# Swaps in a minibinder against a Roseateles HAD domain-containing protein

The target is a HAD domain-containing protein from Roseateles.

Target sequence: MTCRVARRPFDRLALEIPAEVLASTGQFDRFLLLDFDGVLHPAQAHAELGSVRPPLKEQPAAGLFIHTDQLAEQLAPYAAVGLVVHSSWRMTHIDAEIRRLLGPVGDRLVGATDRGLDGELSILQFARRLRLDPSMFRVLDDQPELLPHLVEADVVIACDPARGVSNQTAWARLEYWLSSSGSD

Starting binder sequence: MREERELERLADIAERHMRNLRARLERRLRSGAISPEEAERELAEAEQELEAILEFFKRFLESADQ

Predicted starting complex, target first:
Amino acid sequence: MTCRVARRPFDRLALEIPAEVLASTGQFDRFLLLDFDGVLHPAQAHAELGSVRPPLKEQPAAGLFIHTDQLAEQLAPYAAVGLVVHSSWRMTHIDAEIRRLLGPVGDRLVGATDRGLDGELSILQFARRLRLDPSMFRVLDDQPELLPHLVEADVVIACDPARGVSNQTAWARLEYWLSSSGSD
Amino acid sequence: MREERELERLADIAERHMRNLRARLERRLRSGAISPEEAERELAEAEQELEAILEFFKRFLESADQ
Repeated sequence: MTCRVARRPFDRLALEIPAEVLASTGQFDRFLLLDFDGVLHPAQAHAELGSVRPPLKEQPAAGLFIHTDQLAEQLAPYAAVGLVVHSSWRMTHIDAEIRRLLGPVGDRLVGATDRGLDGELSILQFARRLRLDPSMFRVLDDQPELLPHLVEADVVIACDPARGVSNQTAWARLEYWLSSSGSD
Repeated sequence: MREERELERLADIAERHMRNLRARLERRLRSGAISPEEAERELAEAEQELEAILEFFKRFLESADQ
């Protein structure tokens, strides 16, 4: 089977996994798939905005993306961990905007899950394309009930929607995976 | 077997995805946003991709049971 990066017709604001990222898997050997709302900021911060998102410059002041420094600190010893966007934000923002919002972890961004497949299907597509086994990735999400097959495979780190990645249990589960051997 | 039930549930999700995709493509065909050839290609590619995902998931669950 030929490895193929499919790009779907869509507006130019969407982030997609580039073909060169798939070809350059040697830079990163493990992946953290990120939702944003309820993960990088409290779900309440997004909910209070409804369907309107402020301009990029105003988003941190609105309480968005407030946990990126903490994530950067936790990931710092683990240079080979790449980030993949699995968030509705990939429908409305281009990769340059997402990279900027991710702040100190923006240089780890390798791409996003497919916009045309939702939920678990897009995550499984990503894992298949990169030939990942369950030790090679984790999904950070505040709604694990929407990912039942990935929960069954024990690759979901559930975040408390109010605290996101700052929740002690989520932090500890992430640290356990980060500090573990990924090759077995 | 538990793994067979999970695979059947994922297959049902994939079938629902294909149904929704077909409905979206039909609307785009009516509006002229896509050609019949583009719609047929998109359906074929999605069907092939979902089949590959189901096969991958079967092996993925076997790896996770270690």

Every structure and binding outcome here comes from computation, not from measurement.

1. What does R28E/A52D do to the starting binder? Predicted binding is essentially unchanged, and neither swap is kept. Binder Arg28, in the first helix, only grazes target Pro9, and Glu28 has no lasting contact. In the second helix, Asp52 rests against target Arg128 as Ala52 does, but the opposite charges form no salt bridge.

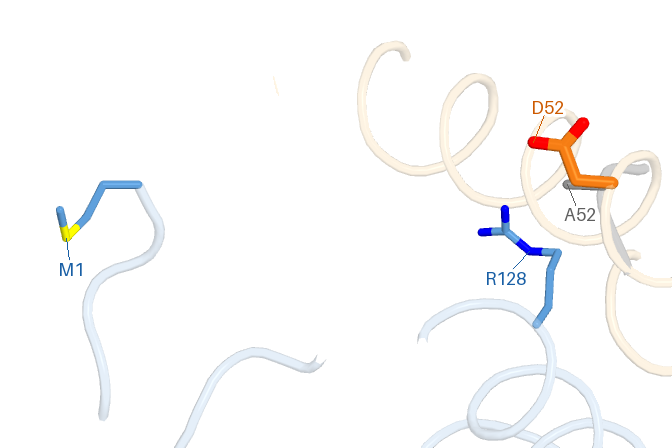
A52D beside target Met1 and Arg128, with the old side chain in gray, the new one in orange and target residues in blue. Each close-up shows one of several predicted models, with close polar atoms joined by dashes; the description keeps to bonds found in a majority of the models.

2. How does E6L fare in the first helix? Predicted affinity is higher, making this the best design so far. Binder Glu6 hydrogen-bonds to target His149 but sits near target Glu152, a like charge. Leu6 gives up one hydrogen bond to His149, keeps the backbone one, and lies against both residues. The gain probably comes from replacing charge repulsion with nonpolar contact.

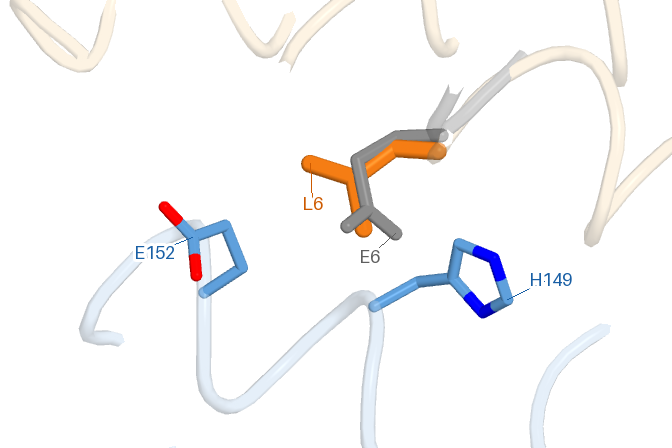
E6L with target His149 and Glu152.

3. What about L10M, one turn along? Computed binding stays about level, so Leu10 remains. Both binder side chains touch target Leu124 and His149. The longer methionine also reaches target Glu120, and binder Phe60 picks up target Val155. However, binder positions 6 and 10 lose their backbone hydrogen bonds to His149, and binder Arg2 no longer nestles against target Glu152. Gains and losses may cancel.

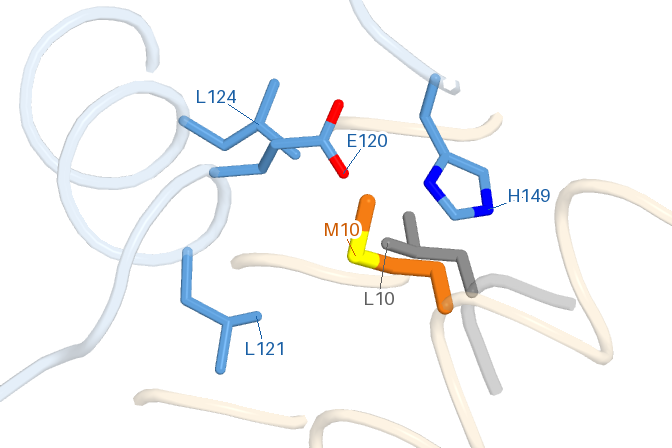
L10M among target Glu120, Leu121, Leu124 and His149.

4. Does A64L, at the end of the second helix, make a difference? Predicted affinity hardly moves, and the swap is dropped. In the best design so far, binder Ala64 touches target Ala153. Leucine spans both Ala153 and Pro134, while binder Arg2 loses its close fit against target Glu152. This edge seems to accept extra bulk without rewarding it.

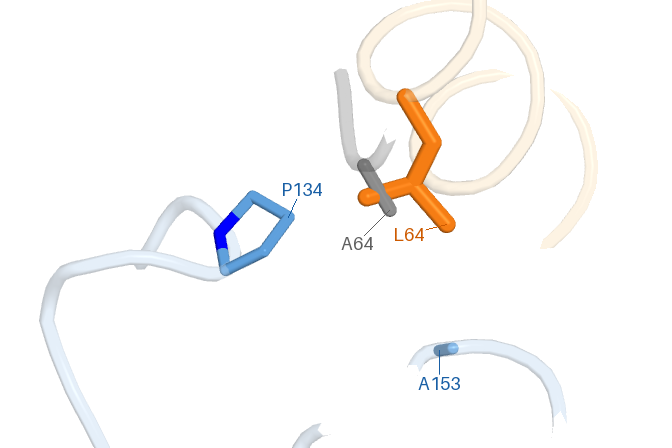
A64L next to target Pro134 and Ala153.

5. And Q66I, at the binder's last residue? Predicted binding is effectively unchanged, so Gln66 stays. Neither side chain holds a contact with the target from this terminal loop, which presumably leaves the added hydrophobic surface nothing to cover.

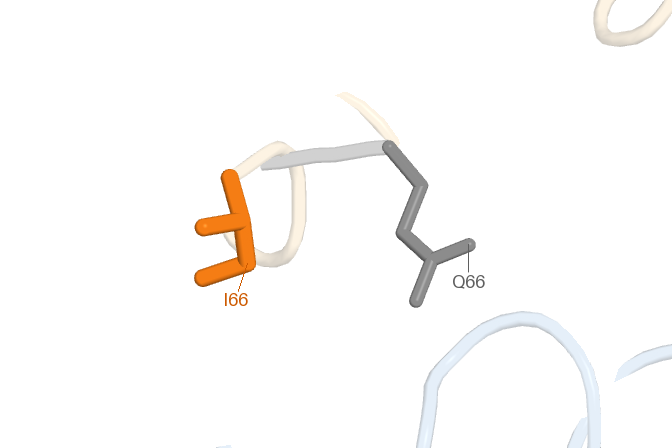
Q66I, with the old binder laid onto the new pose and no target residue near enough to draw.

6. What happens with R9S/E49L, a swap in each helix? Computed binding goes up, and both swaps join the best design so far. Binder Arg9 only brushes target His149, whereas the short Ser9 sits against it and forms a hydrogen bond. Binder Glu49 has salt bridges to target Arg128 and Arg129 and a hydrogen bond to target Gln125. Leu49 trades these for contact with target Leu117, and binder His17 gains target Leu121.

Exposed salt bridges compete with water and often contribute little, so covering leucines may be worth more. Because the swaps arrive together, neither can take the credit alone.

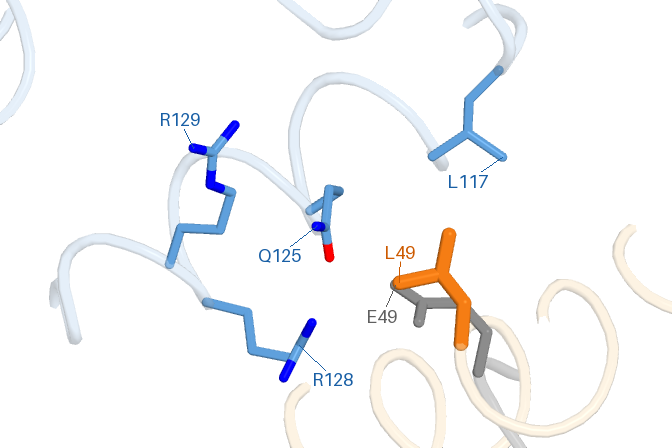
E49L with target Leu117, Gln125, Arg128 and Arg129.

7. Where does I53V/F57A, in the second helix, lead? Predicted affinity is lower, and the pair is discarded. Binder Val53 keeps isoleucine's contacts with target Leu124 and Gln125. Binder Ala57 still touches Leu124 but cannot reach target His149 as phenylalanine does. Binder Ser9 also lets go of His149 and Leu10 loses its backbone hydrogen bond there, though Phe60 gains Leu124. Losing the ring plausibly loosens the fit around His149, but the smaller valine may share the blame.

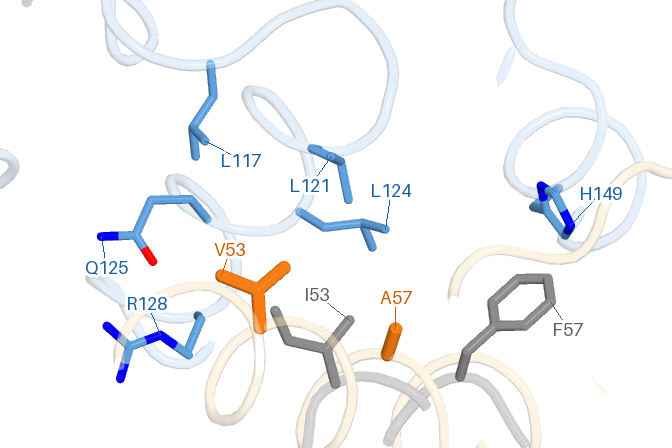
I53V/F57A amid target Leu117, Leu121, Leu124, Gln125, Arg128 and His149.

8. What comes of I53D/F60I? Predicted binding is sharply reduced, so the best design so far stands. Binder Asp53 makes a salt bridge to target Arg128 but abandons target Leu124. Binder Phe60 fits against target Asp133, Pro134, Phe137 and Ala153, of which Ile60 retains only Pro134. Binder Leu10 gains target Leu121, but binder His17, Leu49 and Ala64 each lose a contact. A charge beside the target's leucines and a poorly filled pocket could both be costly, and this step cannot separate them.

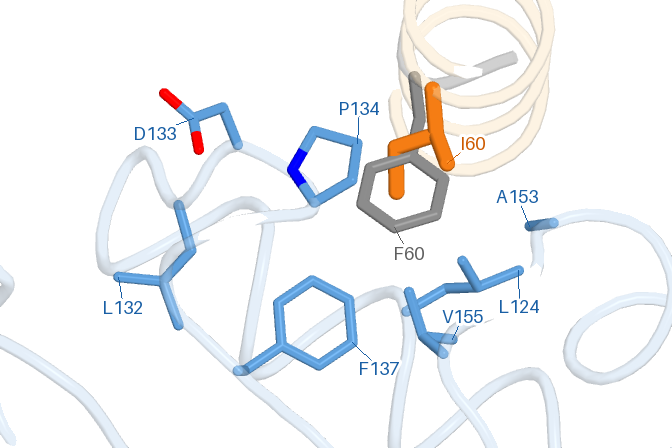
F60I with target Leu124, Leu132, Asp133, Pro134, Phe137, Ala153 and Val155.

9. How does the binder respond to E42R/S63I in its second helix? Predicted binding is improved, and both swaps are carried forward. Binder position 42 has no stable contact as glutamate or arginine. Binder Ile63 meets target Pro134, as serine does, but offers the proline ring a larger nonpolar surface. Binder Leu61 also comes to rest on target Ala153. The contacts point toward Ile63, although this step alone does not isolate it.

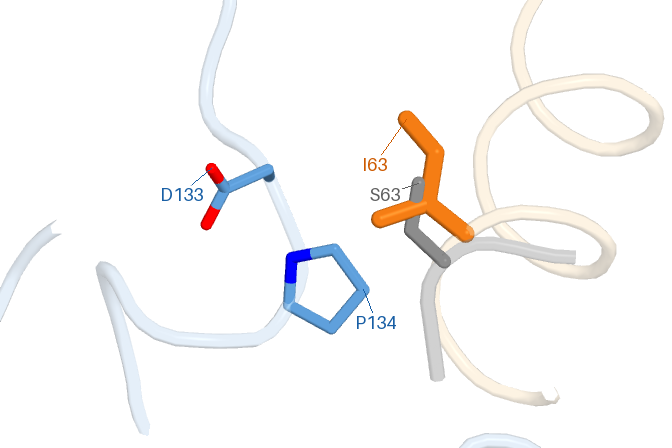
S63I beside target Asp133 and Pro134.

10. What follows from R42A at that same position 42? Computed binding is about the same, and Arg42 is retained. Neither residue engages the target consistently. The binder's arginine therefore looks dispensable, which supports Ile63 as the source of the previous gain, though removing Glu42 could also have helped.

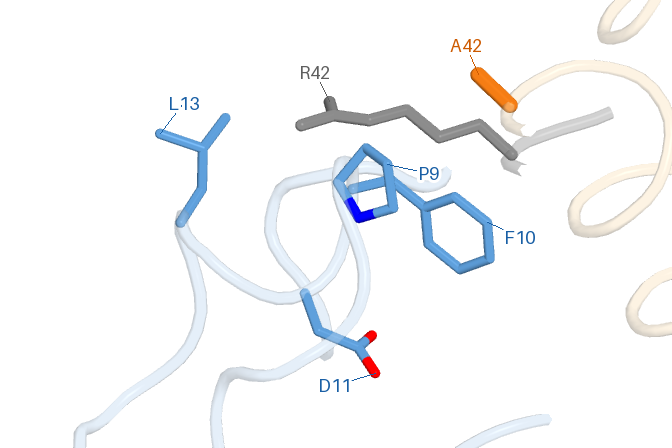
R42A with target Pro9, Phe10, Asp11 and Leu13.

11. What is the effect of I53Y by itself? Computed binding goes down steeply, and Ile53 stays. Binder Tyr53 reaches target Leu117, Leu121 and Arg128 and hydrogen-bonds to Gln125, while binder Phe60 and Ile63 gain target Val155 and Asp133, respectively. Yet both Tyr53 and binder Phe57 are now out of touch with target Leu124. The bulky ring seems to disrupt the fit over that leucine, and a wider spread of contacts does not compensate.

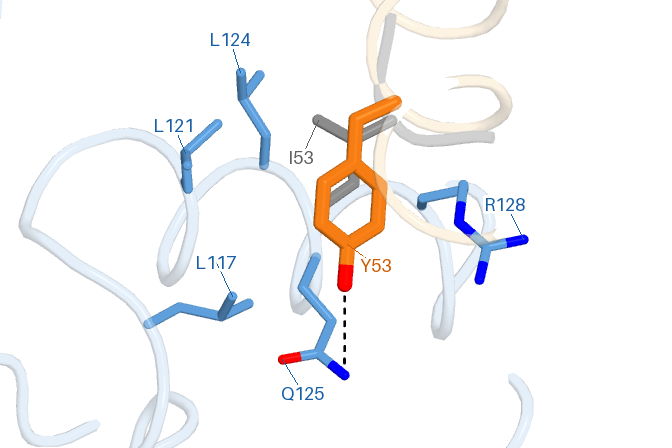
I53Y among target Leu117, Leu121, Leu124, Gln125 and Arg128.

12. How does L6R/F60Y turn out? Predicted affinity is much lower, and neither swap survives. Binder Arg6 might seem a natural partner for target Glu152, but it holds none of leucine's contacts with that residue or His149. Binder Arg2 loses its salt bridge and hydrogen bond to Glu152, and binder Ser9 its hydrogen bond to His149. Binder Tyr60 keeps target Asp133, Pro134 and Phe137 but loses Ala153. Arg6 may repel nearby Arg2, and tyrosine's hydroxyl may suit the pocket poorly; either could drive the decline.

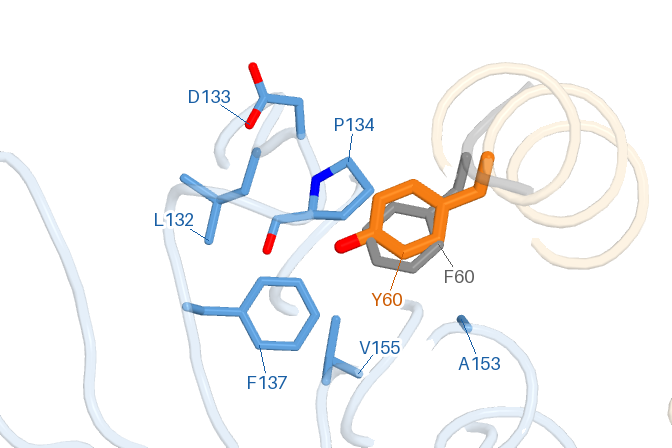
F60Y with target Leu132, Asp133, Pro134, Phe137, Ala153 and Val155.

13. What does L50K/F56G bring to the second helix? Predicted binding is greatly reduced, and the pair is set aside. Binder Leu50 covers target Leu121, and binder Phe56 lies across target Leu124, Ala127 and Arg128. Lysine and glycine maintain none of these contacts, and binder Leu61 slips off target Ala153. Lost hydrophobic burial is the likely cause, perhaps worsened by glycine's tendency to destabilize helices, but each swap's share is unknown.

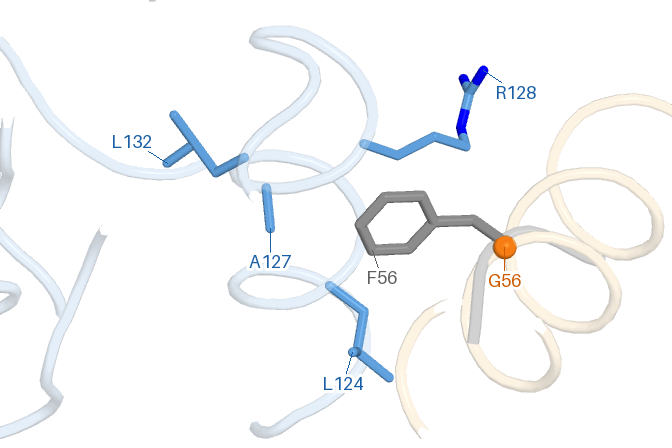
F56G beside target Leu124, Ala127, Arg128 and Leu132.

14. Does L61I change anything? Predicted affinity holds roughly steady, so Leu61 is kept. Either binder side chain touches target Ala153, suggesting that this peripheral contact is indifferent to where the side chain branches.

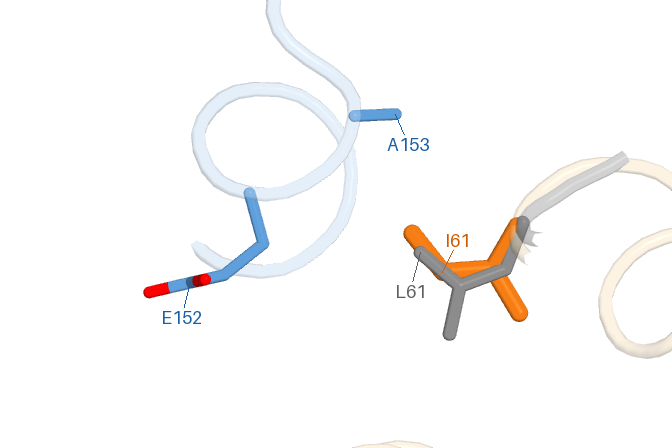
L61I next to target Glu152 and Ala153.

15. What about E45F/F60L? Predicted binding is more or less unchanged, and the swaps are not adopted. Binder position 45 makes no persistent contact before or after. Binder Leu60 preserves phenylalanine's contacts with target Asp133, Pro134, Phe137 and Ala153, and binder Leu61 adds target Glu152. The pocket apparently needs no aromatic ring. Leucine fits where the isoleucine of step 8 loses contacts, perhaps because it branches farther from the backbone, although each comes with a second swap.

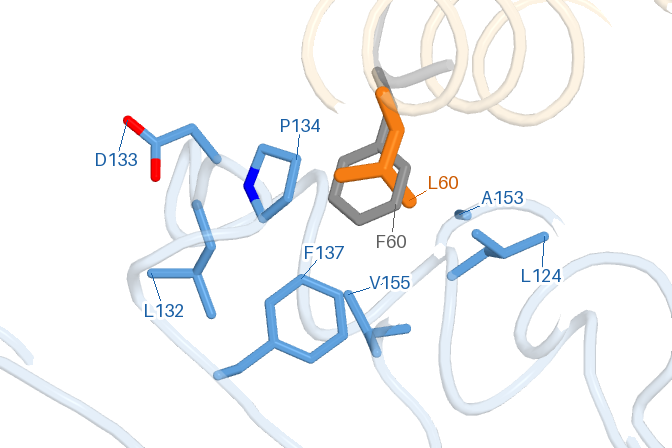
F60L with target Leu124, Leu132, Asp133, Pro134, Phe137, Ala153 and Val155.

The best design overall is the one from step 9, carrying E6L/R9S/E42R/E49L/S63I. Its predicted affinity is far higher than the starting binder's, and its interface is modelled with confidence.

Final binder sequence: MREERLLESLADIAERHMRNLRARLERRLRSGAISPEEAERRLAEAEQLLEAILEFFKRFLEIADQ

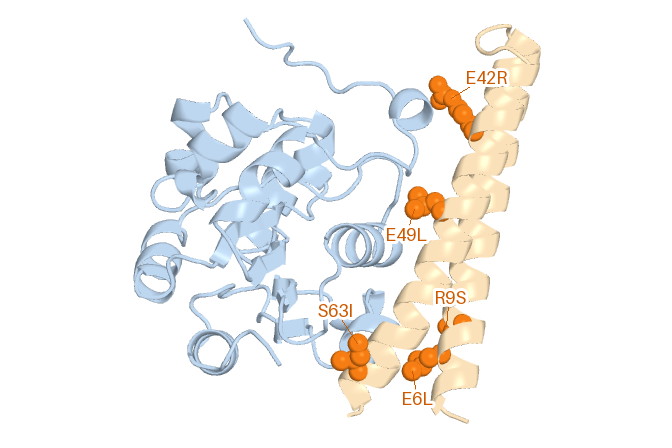
The whole final complex, with the target in pale blue, the binder in pale orange and the side chains that differ from the start as orange spheres.

What does this target want from a binder? The predictions favor nonpolar cover over target Leu117, Leu121 and Leu124, supplied by binder Leu10, Ile13, Leu49, Leu50, Ile53, Phe56 and Phe57, with His17 alongside. Binder position 53 does best with isoleucine, and designs that retain the large rings at 56 and 57 fare better. The pocket at target Pro134, Phe137 and Ala153 takes phenylalanine or leucine from binder position 60, with Ile63 apparently helping at its rim. Around target His149 and Glu152, the predictions favor leucine at binder position 6, together with a hydrogen-bonding Ser9 and the salt bridge from Arg2.

They disfavor a charge at binder position 6 and tyrosine at 53. From paired swaps, they also caution against charges at 50 or 53, tiny residues at 56 or 57, and isoleucine or tyrosine at 60. Chasing salt bridges to target Arg128, or adding hydrophobic residues that never reach the target, brings no predicted benefit in these steps.